The target is cytochrome c from Hyphomicrobiales.

Target sequence: MRRFLLSLSTLAIIAGVAHAGPVEDREALMKERGRLMGELGKMAKGEVAFDAAATLAALQTLQANAEKGLDVDGLWPAGSQGDTEASPKIWEDNAGFKAESEKYKSVVDAAVASAPADVAGLQAAMGSMGQECAACHQTYRVKK

Starting nanobody (VHH) binder, numbered sequentially: EVQLVESGGGLVQAGGSLRLSCVASGITVSDSLLAWYRQPPGNERDWVATIFGTYINYADSVKGRFTVSRDNAKNTLYLQMNSLEPEDTATYYCWDFWDFIWGQGTLVTVSS

The predicted pose of the binder on its target:
Amino acid sequence: MRRFLLSLSTLAIIAGVAHAGPVEDREALMKERGRLMGELGKMAKGEVAFDAAATLAALQTLQANAEKGLDVDGLWPAGSQGDTEASPKIWEDNAGFKAESEKYKSVVDAAVASAPADVAGLQAAMGSMGQECAACHQTYRVKK
Amino acid sequence: EVQLVESGGGLVQAGGSLRLSCVASGITVSDSLLAWYRQPPGNERDWVATIFGTYINYADSVKGRFTVSRDNAKNTLYLQMNSLEPEDTATYYCWDFWDFIWGQGTLVTVSS
């Protein structure tokens, strides 16, 4: 019995036969992206020494994460908005949201393929991925 | 804590130039992943340019006309806009990736 379900009892019953699947799954994917971008960011900012092997491993994990994110229908099925930060535009412009997800995947693929060998290469990869993070969040995330 | 303050917007004739400034506090511009976005009236925000370290990239619609630069001593990000077109009319925002912070925006109006 999680505080989330109990504190929203007026909402949970209508959505509620829903498993804890799609909302938790997509939130876990976004949390993982943030953690990996933060780890890469420390190297890109010079807070920790650049490590090419660690960089490539983190980018490959982001790549697998991005691949899972392409399952838009499984992660954002109709009716799964609830009171989350997901914008109604995800479902109103579902084709656009899918296109944005594919674009992010392609940017991550290019970052992996570039195999950054120094901080400048890492900064370029992160600049490209960060641009797509911002583009998607601006359109498909509701501000609190 | 972290703040971004845009300025330099105004009314300019087509073909003209403006330089926008984004003064940052709470972060160091030279170490940050920063971007310029713009929001045309009644439309969504569009990406304009990104800068991180030595990496700089531009949207195709502004490439060759707009230039991003920094003044580290003033902790300020700049957007030099040349050969302005009416389609460049928008509120311009700077954005900080690490803190997910936007500035308040500065309005640029390009008249024909």

Every structure here is modeled, and every binding outcome is a prediction drawn from the modeled interface, not a measurement.

## Variant 1: position 31

With D to L at position 31, in CDR1, the binder's predicted hold on the target tightens. The aspartate only grazes target K45, whereas the leucine rests against it. Lysine has a long hydrocarbon stem beneath its charge, which probably offers leucine a nonpolar surface. This variant becomes the parent, the design on which further edits are made.

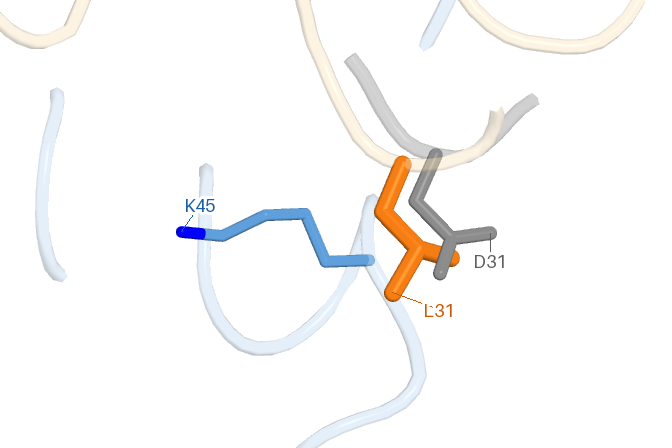
D to L at position 31 beside target K45, with the old side chain gray, the new one orange and target residues blue. Dashes in these pictures mark polar contacts in a single prediction; the discussion ignores those that don't recur across predictions.

## Variant 2: position 55

What Y to W at position 55, in CDR2, produces is weaker predicted binding. Both rings lie against target A124 and G127, but tryptophan trades Q123 for S128. Binder T50 also leaves target G127 and hydrogen bonds to Q131. The larger ring may fit less well among these neighbors, and the parent is kept.

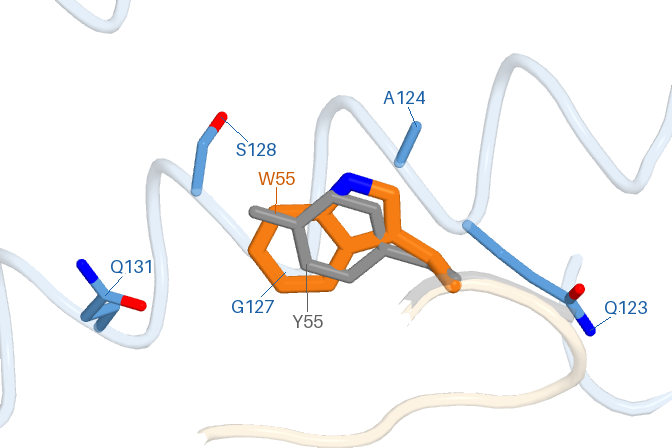
Y to W at position 55, with target Q123, A124, G127 and S128.

## Variant 3: position 50

Per the model, binding after T to Y at position 50 moves neither clearly up nor down. This CDR2 side chain shifts its contact from target G127 to Q131. Binder Y55 gains a hydrogen bond to target Q131, while binder T54 loses its backbone hydrogen bond to target Q123. Gains and losses may roughly cancel, and the edit is not retained.

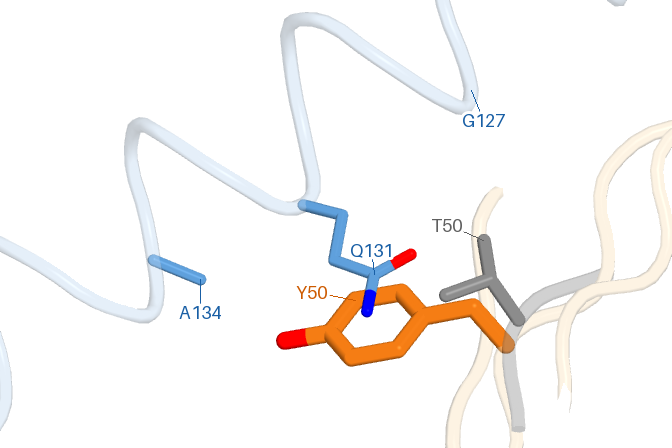
T to Y at position 50, with target G127, Q131 and A134.

## Variant 4: position 52

Once F to N at position 52 is made, binding is expected to fall far below the parent's. The CDR2 phenylalanine sits against target A44, K45, Q123 and M126. Small, polar asparagine probably cannot replace that nonpolar packing, and the model finds no reliable placement for the binder. F52 stays.

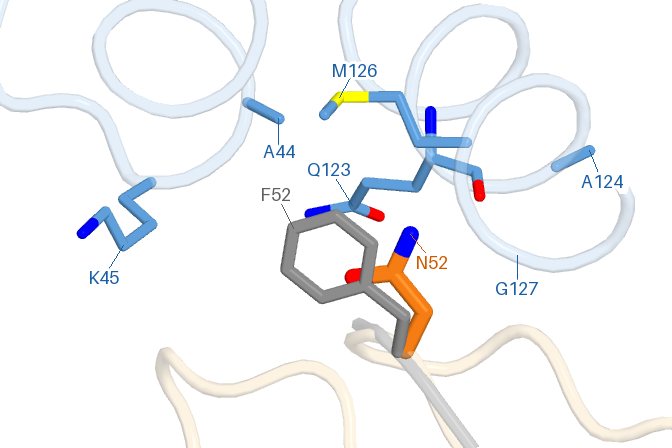
F to N at position 52, laid onto the parent's pose, with target A44, K45, Q123 and M126.

## Variant 5: positions 31 and 33

Make two CDR1 edits, L to E at position 31 and L to H at position 33, and the nanobody ends up a much weaker binder in the model. Binder L31 lies against target K45, and binder L33 against target M126 and G127. Their replacements only brush these residues, and binder F97 slips from target M37 and C133 to Q131 and A134. Lost nonpolar packing is a likely cause, though neither edit can be blamed alone. Both are discarded.

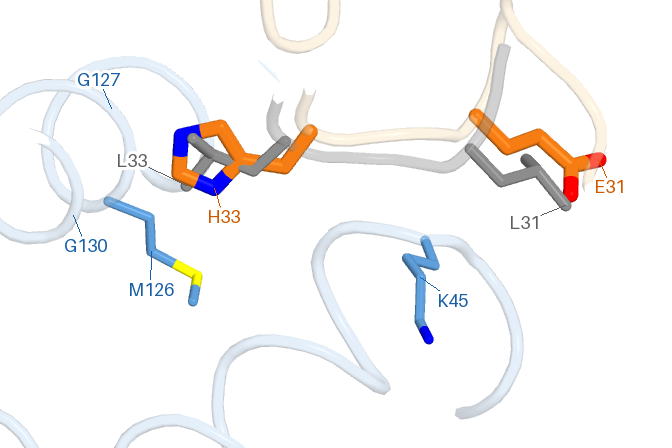
L to E at position 31 and L to H at position 33, with target K45, M126, G127 and G130.

## Variant 6: position 52

With F to K at position 52, the predicted hold loosens sharply, and no dependable bound arrangement emerges. Lysine is long, but it replaces a flat ring with a flexible, charged chain. That probably suits neither the nonpolar target residues A44 and M126 nor the positive K45 beside them. The parent stands.

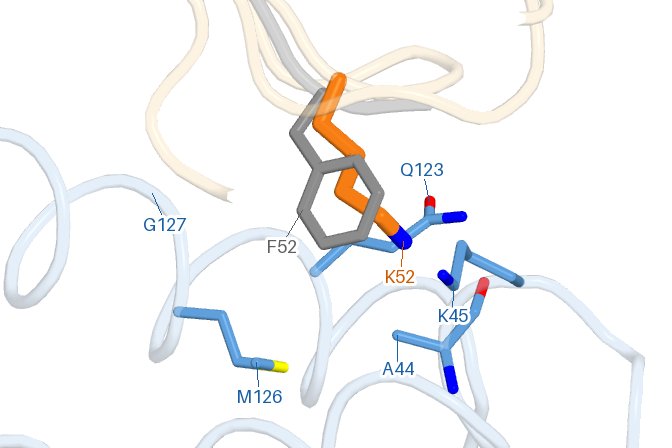
F to K at position 52, laid onto the parent's pose, with target A44, K45 and M126.

## Variant 7: position 52

What F to W at position 52 produces is far weaker predicted binding. The model cannot place this variant with confidence, so its contacts are unknown. Tryptophan is still aromatic, which suggests that the space between target A44 and M126 limits size or shape. F52 is again kept.

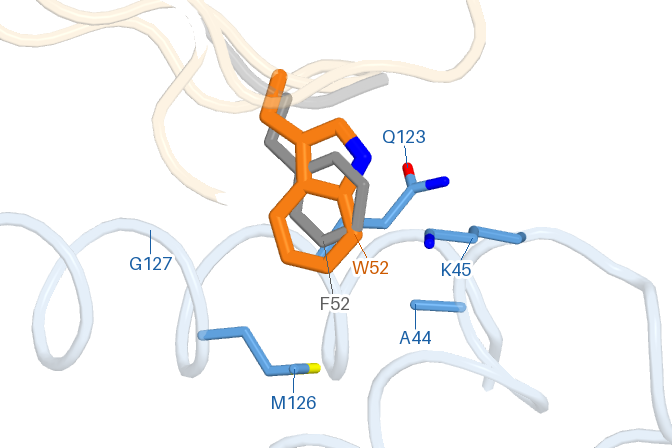
F to W at position 52, with target A44, K45, Q123 and M126.

## Variant 8: position 55

Per the model, binding after Y to Q at position 55 moves steeply downward. The tyrosine covers target Q123, A124 and G127, whereas the glutamine variant has no trustworthy pose. Alanine and glycine leave a flat patch on the helix, which a ring probably covers better than a flexible polar chain. The edit is dropped.

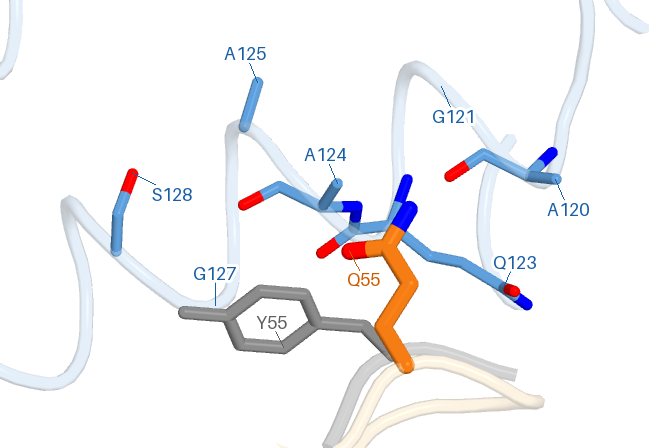
Y to Q at position 55, laid onto the parent's pose, with target Q123, A124 and G127.

## Variant 9: position 53

Once G to W at position 53, in CDR2, is introduced, binding is expected to decrease greatly. Glycine hardly reaches target Q123, while tryptophan contacts A44, K45 and Q123 and hydrogen bonds to the A44 backbone. However, binder T54 and Y55 both lose their contacts with target Q123. The loop may need glycine's small size or backbone freedom more than added surface, and G53 stays.

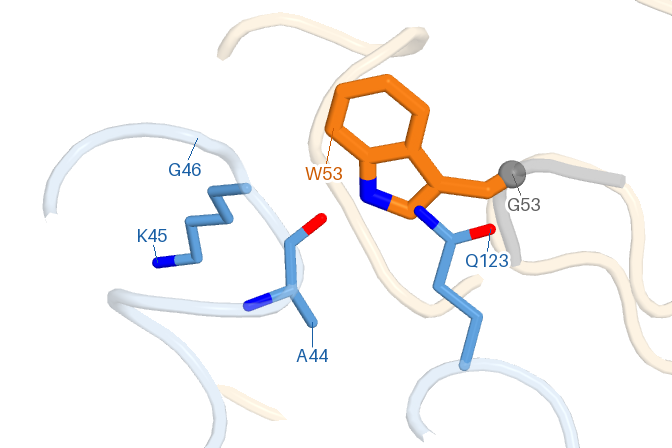
G to W at position 53, with target A44, K45, G46 and Q123.

## Variant 10: position 100

Change F to S at position 100, in CDR3, and the variant is predicted to bind much like the parent. The ring's contact with target H137 disappears, and serine only skims K143. The aromatic contact therefore seems to contribute little. The parent is unchanged.

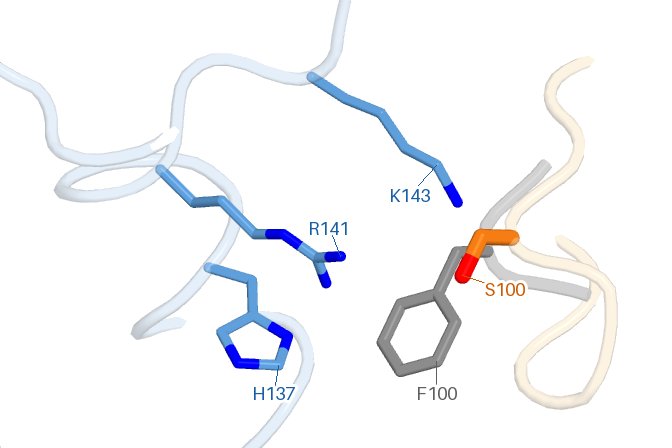
F to S at position 100, with target H137, R141 and K143.

## Variant 11: position 100

With F to E at position 100, the modeled hold on the target tightens. Glutamate gives up target H137 for a salt bridge with R141 and a backbone hydrogen bond to K143, both in a loop. Contacts shift elsewhere too: binder Y37 meets target Q138, while binder T54 and Y55 release target Q123. Since removing the ring with serine makes little difference, the negative charge is the likely source of the gain. This variant, with L31 and E100, becomes the parent.

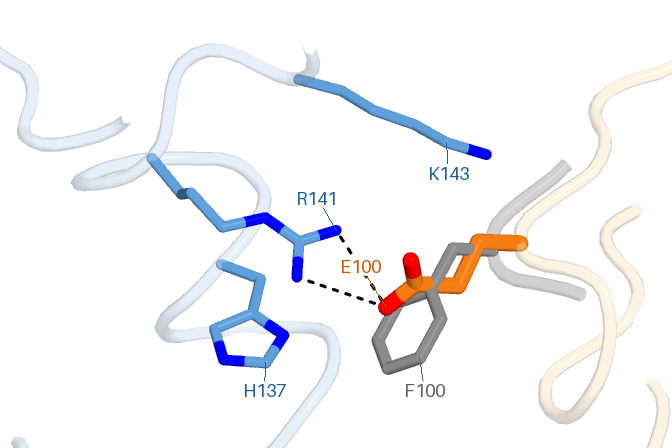
F to E at position 100, with target H137, R141 and K143.

## Variant 12: positions 50 and 55

What T to Y at position 50 and Y to W at position 55 together produce is tighter predicted binding. Binder Y50 lies against target Q131 in place of threonine's hydrogen bond, and binder W55 adds target S128 to its contacts with A124 and G127. The gain comes despite losses that include a salt bridge between binder E44 and target K89.

Singly, on the earlier parent, the first edit is neutral and the second unfavorable. The two rings may fit the helix best as a pair, but E100 is also new since those tests, so the cause is uncertain. Both edits pass into the new parent.

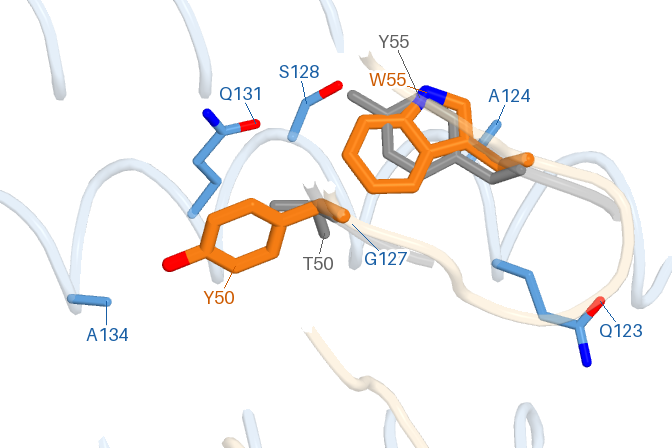
T to Y at position 50 and Y to W at position 55, with target A124, G127, S128 and Q131.

## Variant 13: position 100

Per the model, binding after E to Y at position 100 moves far downward. In this parent the glutamate forms salt bridges with both target R141 and K143, which tyrosine scarcely reaches. This supports the inference that the basic loop rewards a negative charge. E100 is retained.

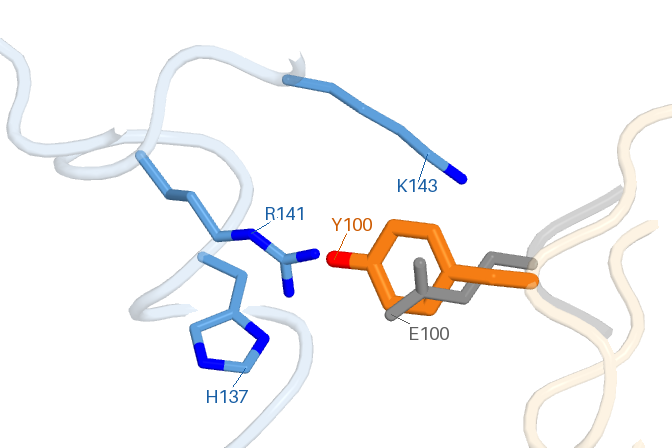
E to Y at position 100, with target H137, R141 and K143.

## Variant 14: positions 33 and 50

Once L to F at position 33 and Y to T at position 50 are combined, binding is expected to decrease. Binder F33 spreads from target G127 onto M126 and G130, and binder T50 hydrogen bonds to target Q131 where the ring lay. Binder W95 loses target A134. Crowding by phenylalanine or the separation of binder W55 from Y50 could be responsible, and this variant cannot distinguish them. Neither edit is kept.

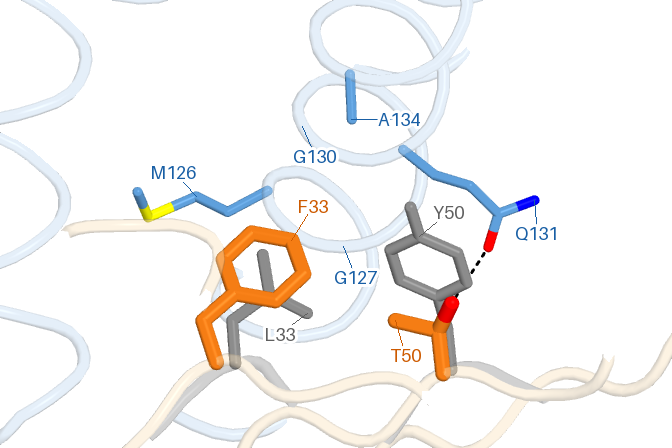
L to F at position 33 and Y to T at position 50, with target M126, G127, G130 and Q131.

## Variant 15: position 95

Change W to I at position 95, in CDR3, and the nanobody ends up a far weaker predicted binder. The tryptophan rests on target A134, and without it the model settles on no convincing complex. Isoleucine is also hydrophobic, so the ring's reach or breadth probably matters. W95 stays.

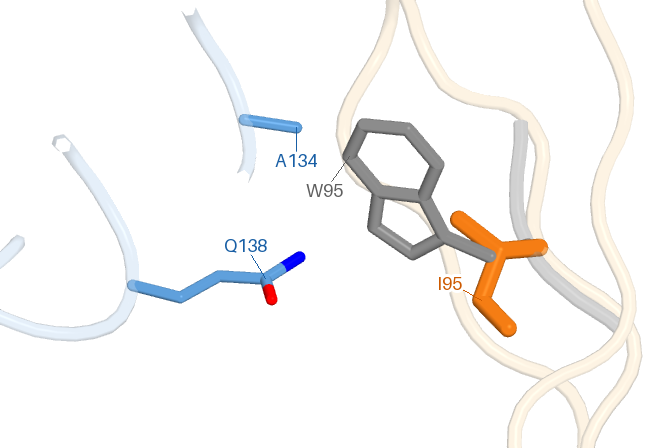
W to I at position 95, laid onto the parent's pose, with target A134 and Q138.

## Variant 16: position 52

With F to L at position 52, the predicted hold is essentially unchanged. Leucine keeps target Q123 and M126 but loses A44, while binder L33, F97 and W98 pick up target G130, C133 and K45, respectively. Set beside asparagine, lysine and tryptophan on an earlier parent, this suggests a need for moderate hydrophobic bulk, with or without a ring. The parent keeps F52.

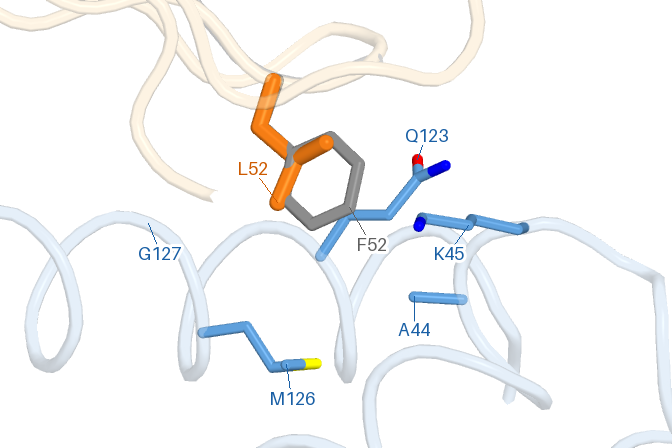
F to L at position 52, with target A44, K45, Q123 and M126.

## The resulting design

The best design is variant 12, predicted to bind far better than the start. It carries D to L at position 31, T to Y at position 50, Y to W at position 55 and F to E at position 100.

Final sequence: EVQLVESGGGLVQAGGSLRLSCVASGITVSLSLLAWYRQPPGNERDWVAYIFGTWINYADSVKGRFTVSRDNAKNTLYLQMNSLEPEDTATYYCWDFWDEIWGQGTLVTVSS

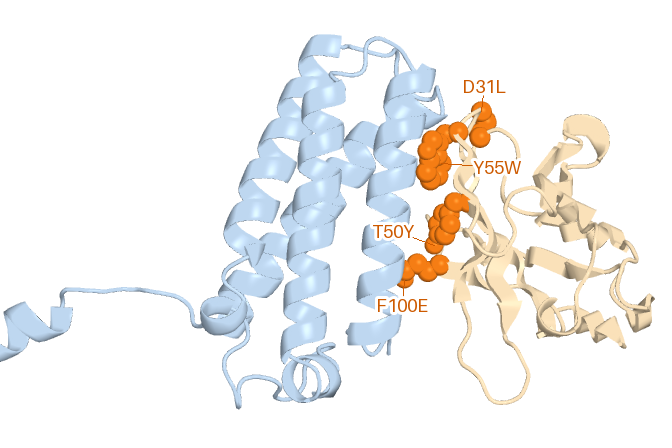
The final complex, with the target pale blue, the binder pale orange and the side chains that differ from the start as orange spheres.

The predictions favor a binder that covers the target's helices with nonpolar and aromatic side chains and offers an acid to its basic loop. That means phenylalanine or leucine at position 52 against target Q123 and M126, tryptophan at 95 against target A134, and glutamate at 100 beside target R141 and K143. Binder Y50 and W55 are favored together, along the target helix from A124 to Q131. Leucine is preferred to aspartate at 31, although its contact with target K45 is not evident in the final complex. Binder F97 and W98 both lie against target M37, but no edit tests them.

The predictions argue against polar, charged or oversized residues at 52, tryptophan at 53, glutamine at 55, isoleucine at 95, polar replacements at 31 and 33 together, and giving up the negative charge at 100.